# Shaping a helical minibinder against alpha-1,2-mannosidase

A protein surface that mixes tyrosine rings and aliphatic side chains with charged groups poses a particular problem: a binder must cover the nonpolar area without stranding a charge away from water or a partner. The site examined here, on an alpha-1,2-mannosidase from Bacteroidota, was such a surface, built from helices and adjoining loops.

Target sequence, possibly a single domain of the enzyme: MDNRGAIYGYTMVYRETKDPKYLDFAQKVTQVYLDRLPEDLIPYWDFDAPDIPNTTRDASAAAVVASALLELSTLTKDENLAKEYRNKGEGMLVELSKNYQSKDVNTACLLHSTGHAPAGSEIDYSIVYADYYYVEALLRLKKLNEGIPVLAALHKI

Starting 65-residue minibinder: SSSDNRKDMRKLLKKMLKQAYKEEKKVKKRIEAEKDSPNGEKLKKILEVIQIMRAMLKELLDDDN

Backbone model:
Amino acid sequence: MDNRGAIYGYTMVYRETKDPKYLDFAQKVTQVYLDRLPEDLIPYWDFDAPDIPNTTRDASAAAVVASALLELSTLTKDENLAKEYRNKGEGMLVELSKNYQSKDVNTACLLHSTGHAPAGSEIDYSIVYADYYYVEALLRLKKLNEGIPVLAALHKI
Amino acid sequence: SSSDNRKDMRKLLKKMLKQAYKEEKKVKKRIEAEKDSPNGEKLKKILEVIQIMRAMLKELLDDDN
């Protein structure tokens, strides 16, 4: 479970520091995570849940990991890993887009496998972050398809 | 895969942009109402996330300001 954010975190730390141990950590944690994914690339909330396949998926984790892998694919020095990370990241986004949209519901627009609405009138920031990472991953994929660096800022002009 | 998928994606992105704008307004009002509480910092962080997401959505939709 904690490995899901660690892929993103180690990728970010490597980007910021260029210290090769963080690239190594990101790649190793990624491999552990990818080895445990179901075929459709969207993790169960607990990889060891006794009620798989009839249990909750963690679509927000898939969004975070997809965004991380699209960046990591540009950072890894192994061409086979780069291709795998790009393909898996895109595959996660395809699955999220097709099967994890909030259809005509009045709540957060996307990406919630469980449909938990926050009690009361408080904004649930975990829902906002899930949509954020999905949108970030889409933008990273668009820039990869256009040959533009993944983190190029629209607003630098 | 193709024209239909792109049309569906643009529809989704427009929906997300409208929702992000609505949430931004709500959070700004909450920040004013709660500026002296621990929630104020949490709300400011949420606002930053929403604003960044809105900018990314505009870029995906090719909107210029």

All structures and binding effects described here were computed, and would need testing by experiment.

The starting binder used two helices. From the first, Leu12 and Met16 rested against target Tyr134 and its surroundings. Along the second, Ile46, Val49, Ile52, Met53, Met56, Leu57 and Leu60 followed the target from Tyr125 past Tyr132 and Val135 to Lys142. Every target residue named here is numbered above 100, and lower numbers belong to the binder. Each variant was made from, and compared with, the best design so far, called the current lead.

## 1. M16F/M56K/E59I

M16F/M56K/E59I gave a large predicted loss against the starting design. Phe16 kept the methionine's partners and added target Leu110, while Ile59 touched Leu154 instead of Leu139. Lys56 formed a salt bridge with target Glu136 but gave up Met56's packing on Tyr132 and Val135, and the binder shifted. The ion pair may have been poor compensation for that nonpolar cover, although no edit was isolated.

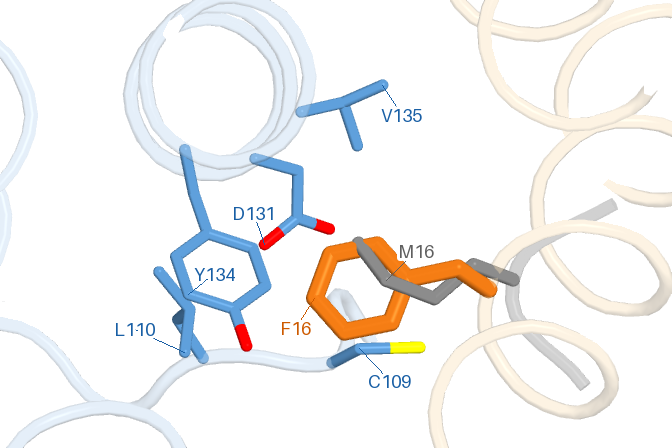
M16F, with the old side chain in gray, the new in orange, and target residues including Leu110 and Tyr134 in blue. In every panel, a dashed line is a polar contact in that particular model; the text counts only contacts that most of the models share.

## 2. E59F/L60V

A large predicted loss followed E59F/L60V, near the end of the second helix. Leu60 had spanned target Leu138, Leu139 and Lys142, whereas Val60 reached only Leu139. Phe59 added contact with Lys142, and the binder again moved. Valine is shorter than leucine and less suited to helices, either of which could have mattered.

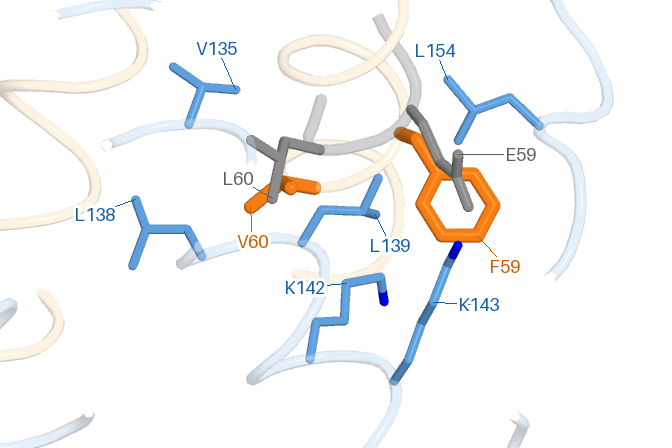
L60V and E59F beside target Leu138, Leu139 and Lys142.

## 3. E23D/I46L

E23D/I46L produced a predicted gain and became the current lead. Ile46 had lain against target Tyr125 alone, but Leu46 also reached Val128 and Tyr129. Asp23, on the first helix, stayed peripheral, while binder Lys26 picked up target Ile123 and Asp63 met Lys142, close to the like-charged Glu136. Moving the branch point outward plausibly fitted residue 46 better to the aromatic patch, though the two edits were not separated.

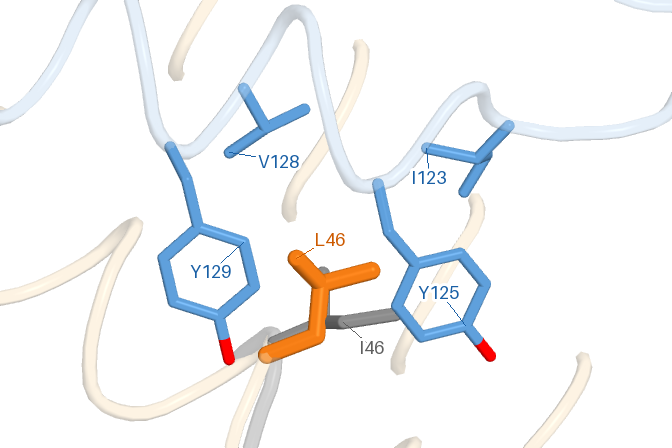
I46L among target Tyr125, Val128 and Tyr129.

## 4. E59N/D63N

Replacing two acids with amides, E59N/D63N, brought a large predicted loss. In the current lead, Glu59 lay on target Leu139 and formed a salt bridge with Lys143. The shorter Asn59 lost the bridge and only grazed the surface, while Asn63, in the binder's tail, stayed against Lys142. Reduced reach and asparagine's low helix propensity were both possible causes.

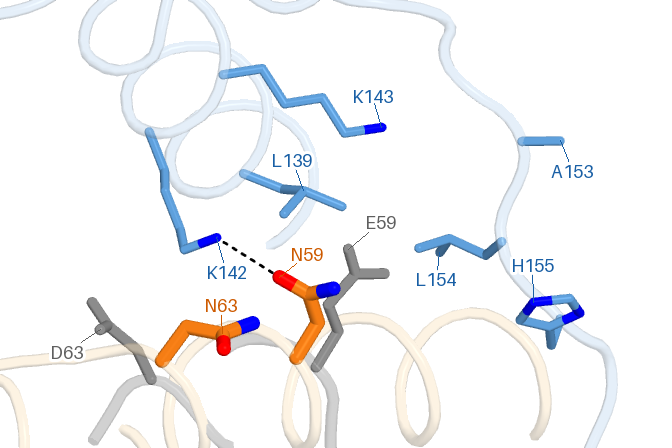
E59N and D63N near target Leu139, Lys142 and Lys143.

## 5. I52Y/E59M

I52Y/E59M resulted in a predicted loss. Tyr52 leaned on target Leu154 rather than Tyr132, the isoleucine's partner. Met59 retained Leu139 but could not pair with Lys143. Since both edits gave up an interaction, the cost could not be assigned to either.

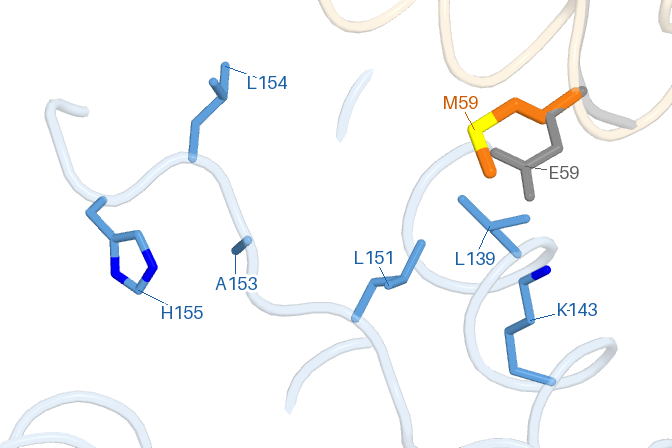
E59M with target Leu139, Lys143 and Leu154.

## 6. Q19K/D36S/I52A

Predicted binding was essentially unchanged by Q19K/D36S/I52A, and the current lead was kept. Gln19 had rested on target Asn106 and Thr107, but Lys19 made only glancing contacts, and loop residue 36 had no lasting partner in either form. Ala52 lost most of the packing on target Tyr132, suggesting that Ile52 contributed little.

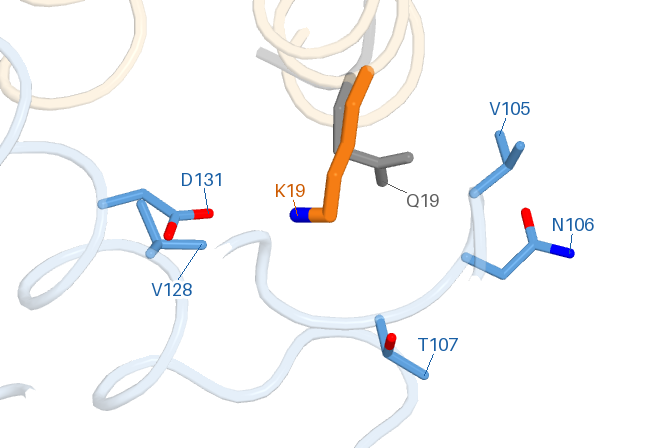
Q19K near target Asn106, Thr107 and Asp131.

## 7. M53G/E59M/L60V

M53G/E59M/L60V caused a large predicted loss. The variant could not be placed reliably on the target, so its contacts were unknown. Glycine removed the side chain that had covered target Asp131, Tyr132 and Val135, and may have loosened the helix. Both accompanying edits, however, had already appeared in variants with predicted losses.

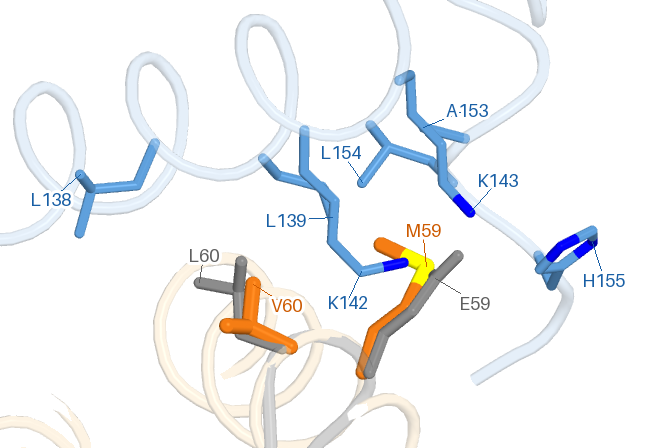
L60V and E59M, laid onto the earlier design's pose, beside target Leu138, Leu139 and Lys143.

## 8. Q19N/V49A/I50V

Shortening three side chains in Q19N/V49A/I50V made no appreciable predicted difference, and the edits were not retained. Ala49 still met target Tyr129 and Tyr132, while Asn19 drew back from Asn106 and Thr107, and Val50 from Val128. These positions apparently did not need their full bulk.

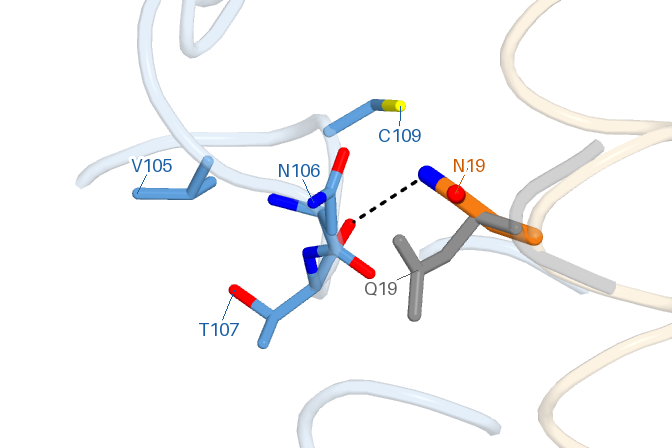
Q19N beside target Asn106, Thr107 and Cys109.

## 9. D23E/L43V/M53W

With D23E/L43V/M53W, the predicted loss was large. Residues 23 and 43 made little contact before or after. Trp53 kept the methionine's partners and added target Val128 and a hydrogen bond to the Asp131 backbone. Around it, however, binder Met16 lost Val135, Leu46 lost Val128 and Val49 lost Tyr129. The rigid indole seemed to gain its contacts at its neighbours' expense.

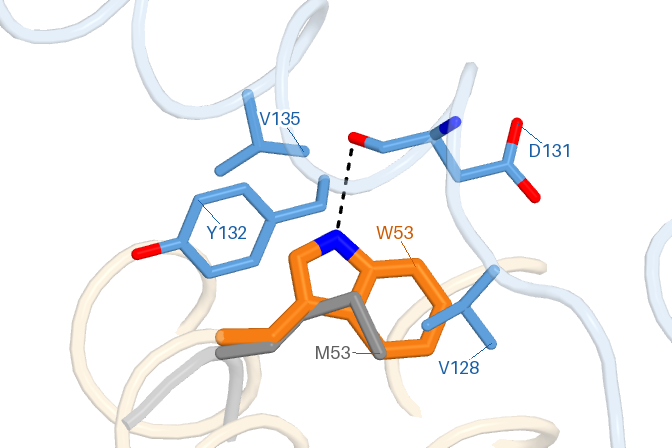
M53W against target Val128, Asp131, Tyr132 and Val135.

## 10. K15I/V27Y/A55L

K15I/V27Y/A55L led to a predicted loss. Lys15 had no stable partner in the current lead, whereas Ile15 reached target Ala108, and Leu55 newly brushed Leu154. Tyr27 abandoned Val27's packing on target Ile123, which binder Lys26 also lost. Uncovering that nonpolar loop residue may have outweighed the additions.

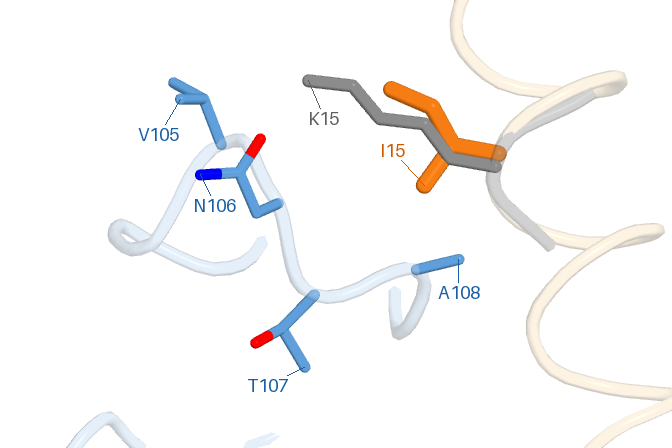
K15I near target Thr107 and Ala108.

## 11. L12M/E59R

The L12M/E59R variant showed a large predicted loss. Met12 preserved the leucine's contacts with target Gln101 and Tyr134. Arg59 lost the salt bridge and most of the packing on Leu139. A positive charge near target Lys143 was plausibly unfavourable, although a cost from Met12 could not be excluded.

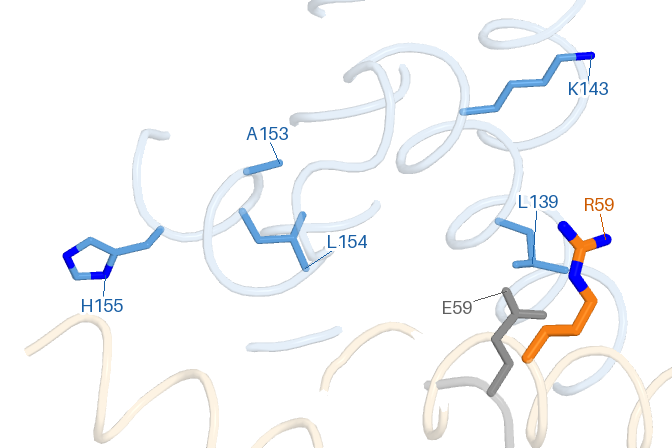
E59R beside target Leu139 and Lys143.

## 12. I52W/L60Y

Introducing two aromatics, I52W/L60Y, yielded a predicted loss. Trp52 held target Tyr132 and added Leu154, and Tyr60 kept Leu138, Leu139 and Lys142. Apart from binder Asp63 leaving Lys142, the contacts offered little explanation.

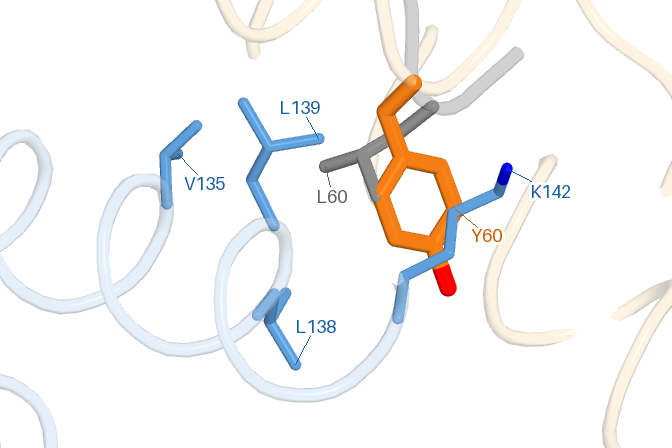
L60Y among target Leu138, Leu139 and Lys142.

## 13. L43H/L46Q

L43H/L46Q incurred a large predicted loss. Residue 43 only skimmed target Tyr125 in either form, but Gln46 lost the leucine's reach to Val128 and Tyr129. An amide is costly to bury against nonpolar groups, and the result supported the inference from variant 3 that covering this patch mattered.

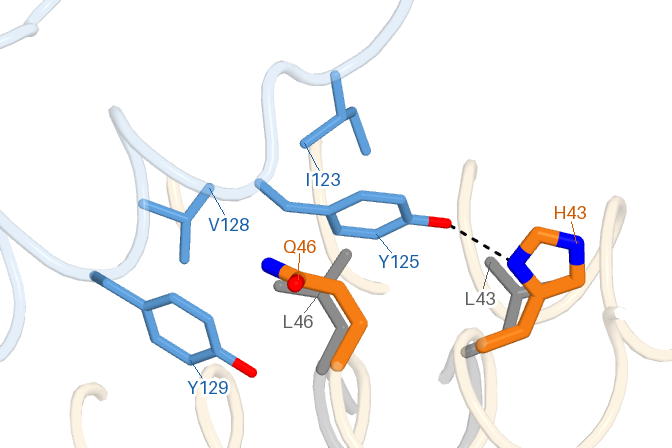
L46Q and L43H with target Tyr125, Val128 and Tyr129.

## 14. K42M/K45Q/E59K

A predicted loss accompanied K42M/K45Q/E59K. Met42 settled more closely on target Tyr125 than the lysine had, and residue 45 remained at the edge of Tyr129. Lys59 kept Leu139 but lost the pairing with Lys143. As in variant 11, a cation may have been ill suited to this lysine-bearing end of the site.

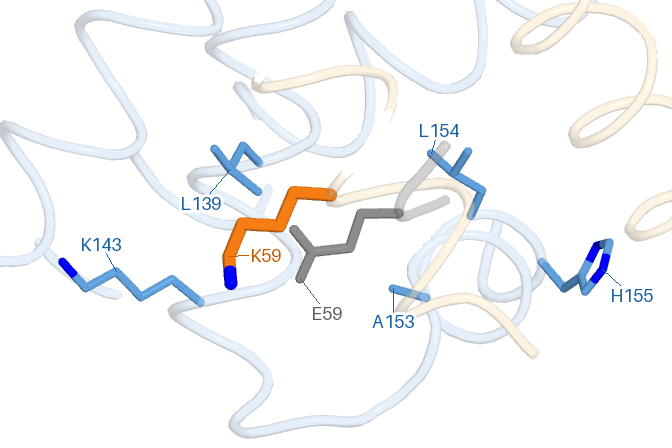
E59K near target Leu139 and Lys143.

## 15. K15H/M53I/M56Y

For K15H/M53I/M56Y, the outcome was a large predicted loss. No dependable bound arrangement emerged, leaving the new contacts unknown. Met53 and Met56 had jointly covered target Tyr132 and Val135, and a branched isoleucine and a broad tyrosine may have been unable to follow that surface as flexible methionines did.

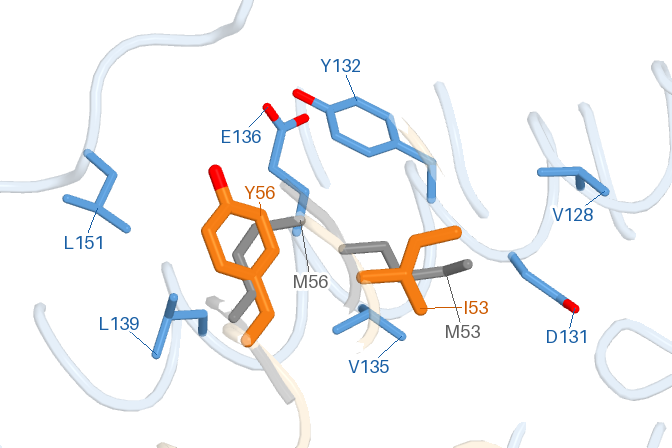
M56Y and M53I with target Tyr132, Val135 and Leu139.

## 16. A55M/E59L

A55M/E59L left predicted binding about level and was not carried forward. Residue 55 stayed clear of the target, while Leu59 kept Leu139 without the bridge to Lys143. That salt bridge therefore appeared dispensable. Earlier losses involving position 59 may have reflected the particular replacement or its accompanying edits.

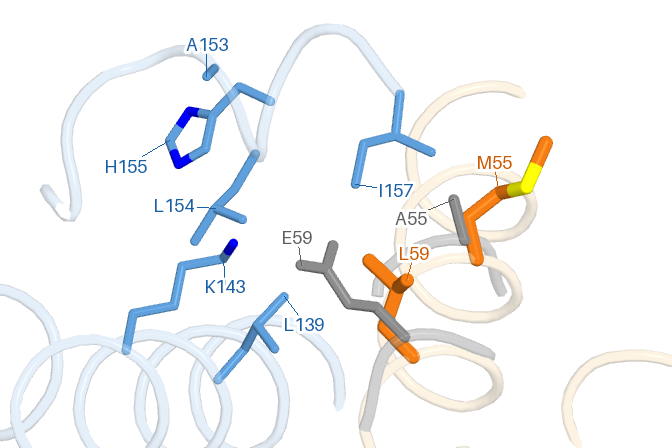
E59L and A55M near target Leu139, Lys143 and Leu154.

## 17. N5E/K15R/V49T

N5E/K15R/V49T delivered a predicted gain and replaced the current lead. Where Lys15 had been unengaged, Arg15 hydrogen-bonded to target Gln101 and the Ser102 backbone and lay against Cys109. Thr49 kept the valine's contacts with Tyr129 and Tyr132, and residue 5 remained off the interface. Arginine's reach and multiple donors offered the likeliest explanation, although K15R was never tested alone.

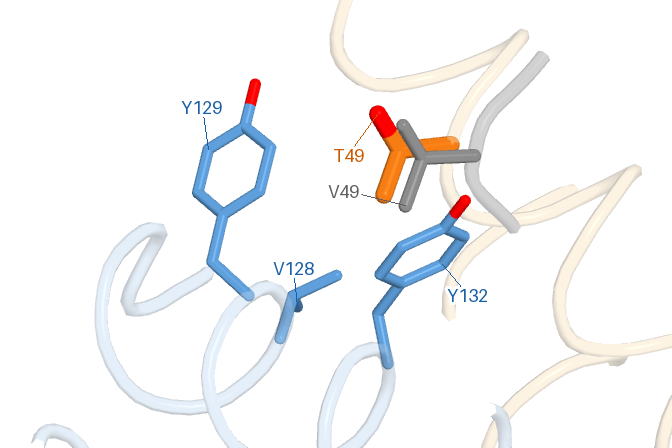
V49T beside target Val128, Tyr129 and Tyr132.

## 18. D4R/K45A/D63G

D4R/K45A/D63G was predicted to be roughly neutral, so the current lead stood. Residue 4 had no settled contact, and residue 45 stayed marginal. Gly63 lost a salt bridge with target Lys142 but also removed an acid from beside Glu146, effects that may have cancelled. Binder Asp23 meanwhile gained packing on target Ile123.

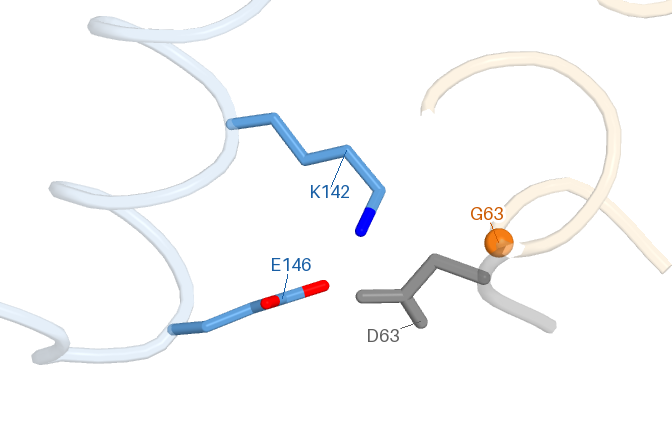
D63G with target Lys142 and Glu146.

## The final design and the preferences of the site

The best design was variant 17, which carried N5E/K15R/E23D/I46L/V49T. It showed a large predicted gain over the start, and its interface was modelled with confidence.

Final sequence: SSSDERKDMRKLLKRMLKQAYKDEKKVKKRIEAEKDSPNGEKLKKLLETIQIMRAMLKELLDDDN

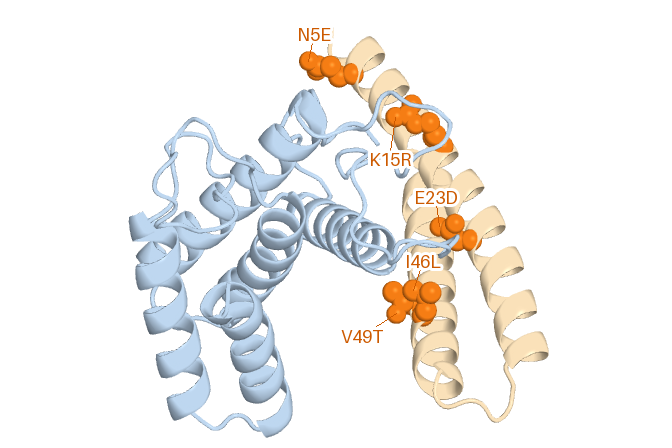
The final complex, with the target in pale blue, the binder in pale orange, and side chains that differ from the start as orange spheres.

The predictions favoured a nonpolar core of moderate bulk: binder Met16, Met53, Met56 and Leu57 around target Val135, with Leu12 on Tyr134. Leucine was the preferred residue at both ends of the second helix's contact strip, at 46 against target Tyr125, Val128 and Tyr129, and at 60 against Leu138, Leu139 and Lys142. At the target's loops, they favoured a long hydrogen-bond donor, Arg15, facing Gln101 and Ser102, and the retention of Lys26 and Val27 on Ile123. Binder positions 49, 50 and 52 tolerated smaller side chains, and 59 accepted glutamate or leucine.

The predictions disfavoured replacing the methionines at 53 and 56, placing a polar residue at 46 or a positive charge at 59, and using valine or tyrosine at 60 or large aromatics at 27 and 52. Because edits always came in groups, each of these preferences remained an inference.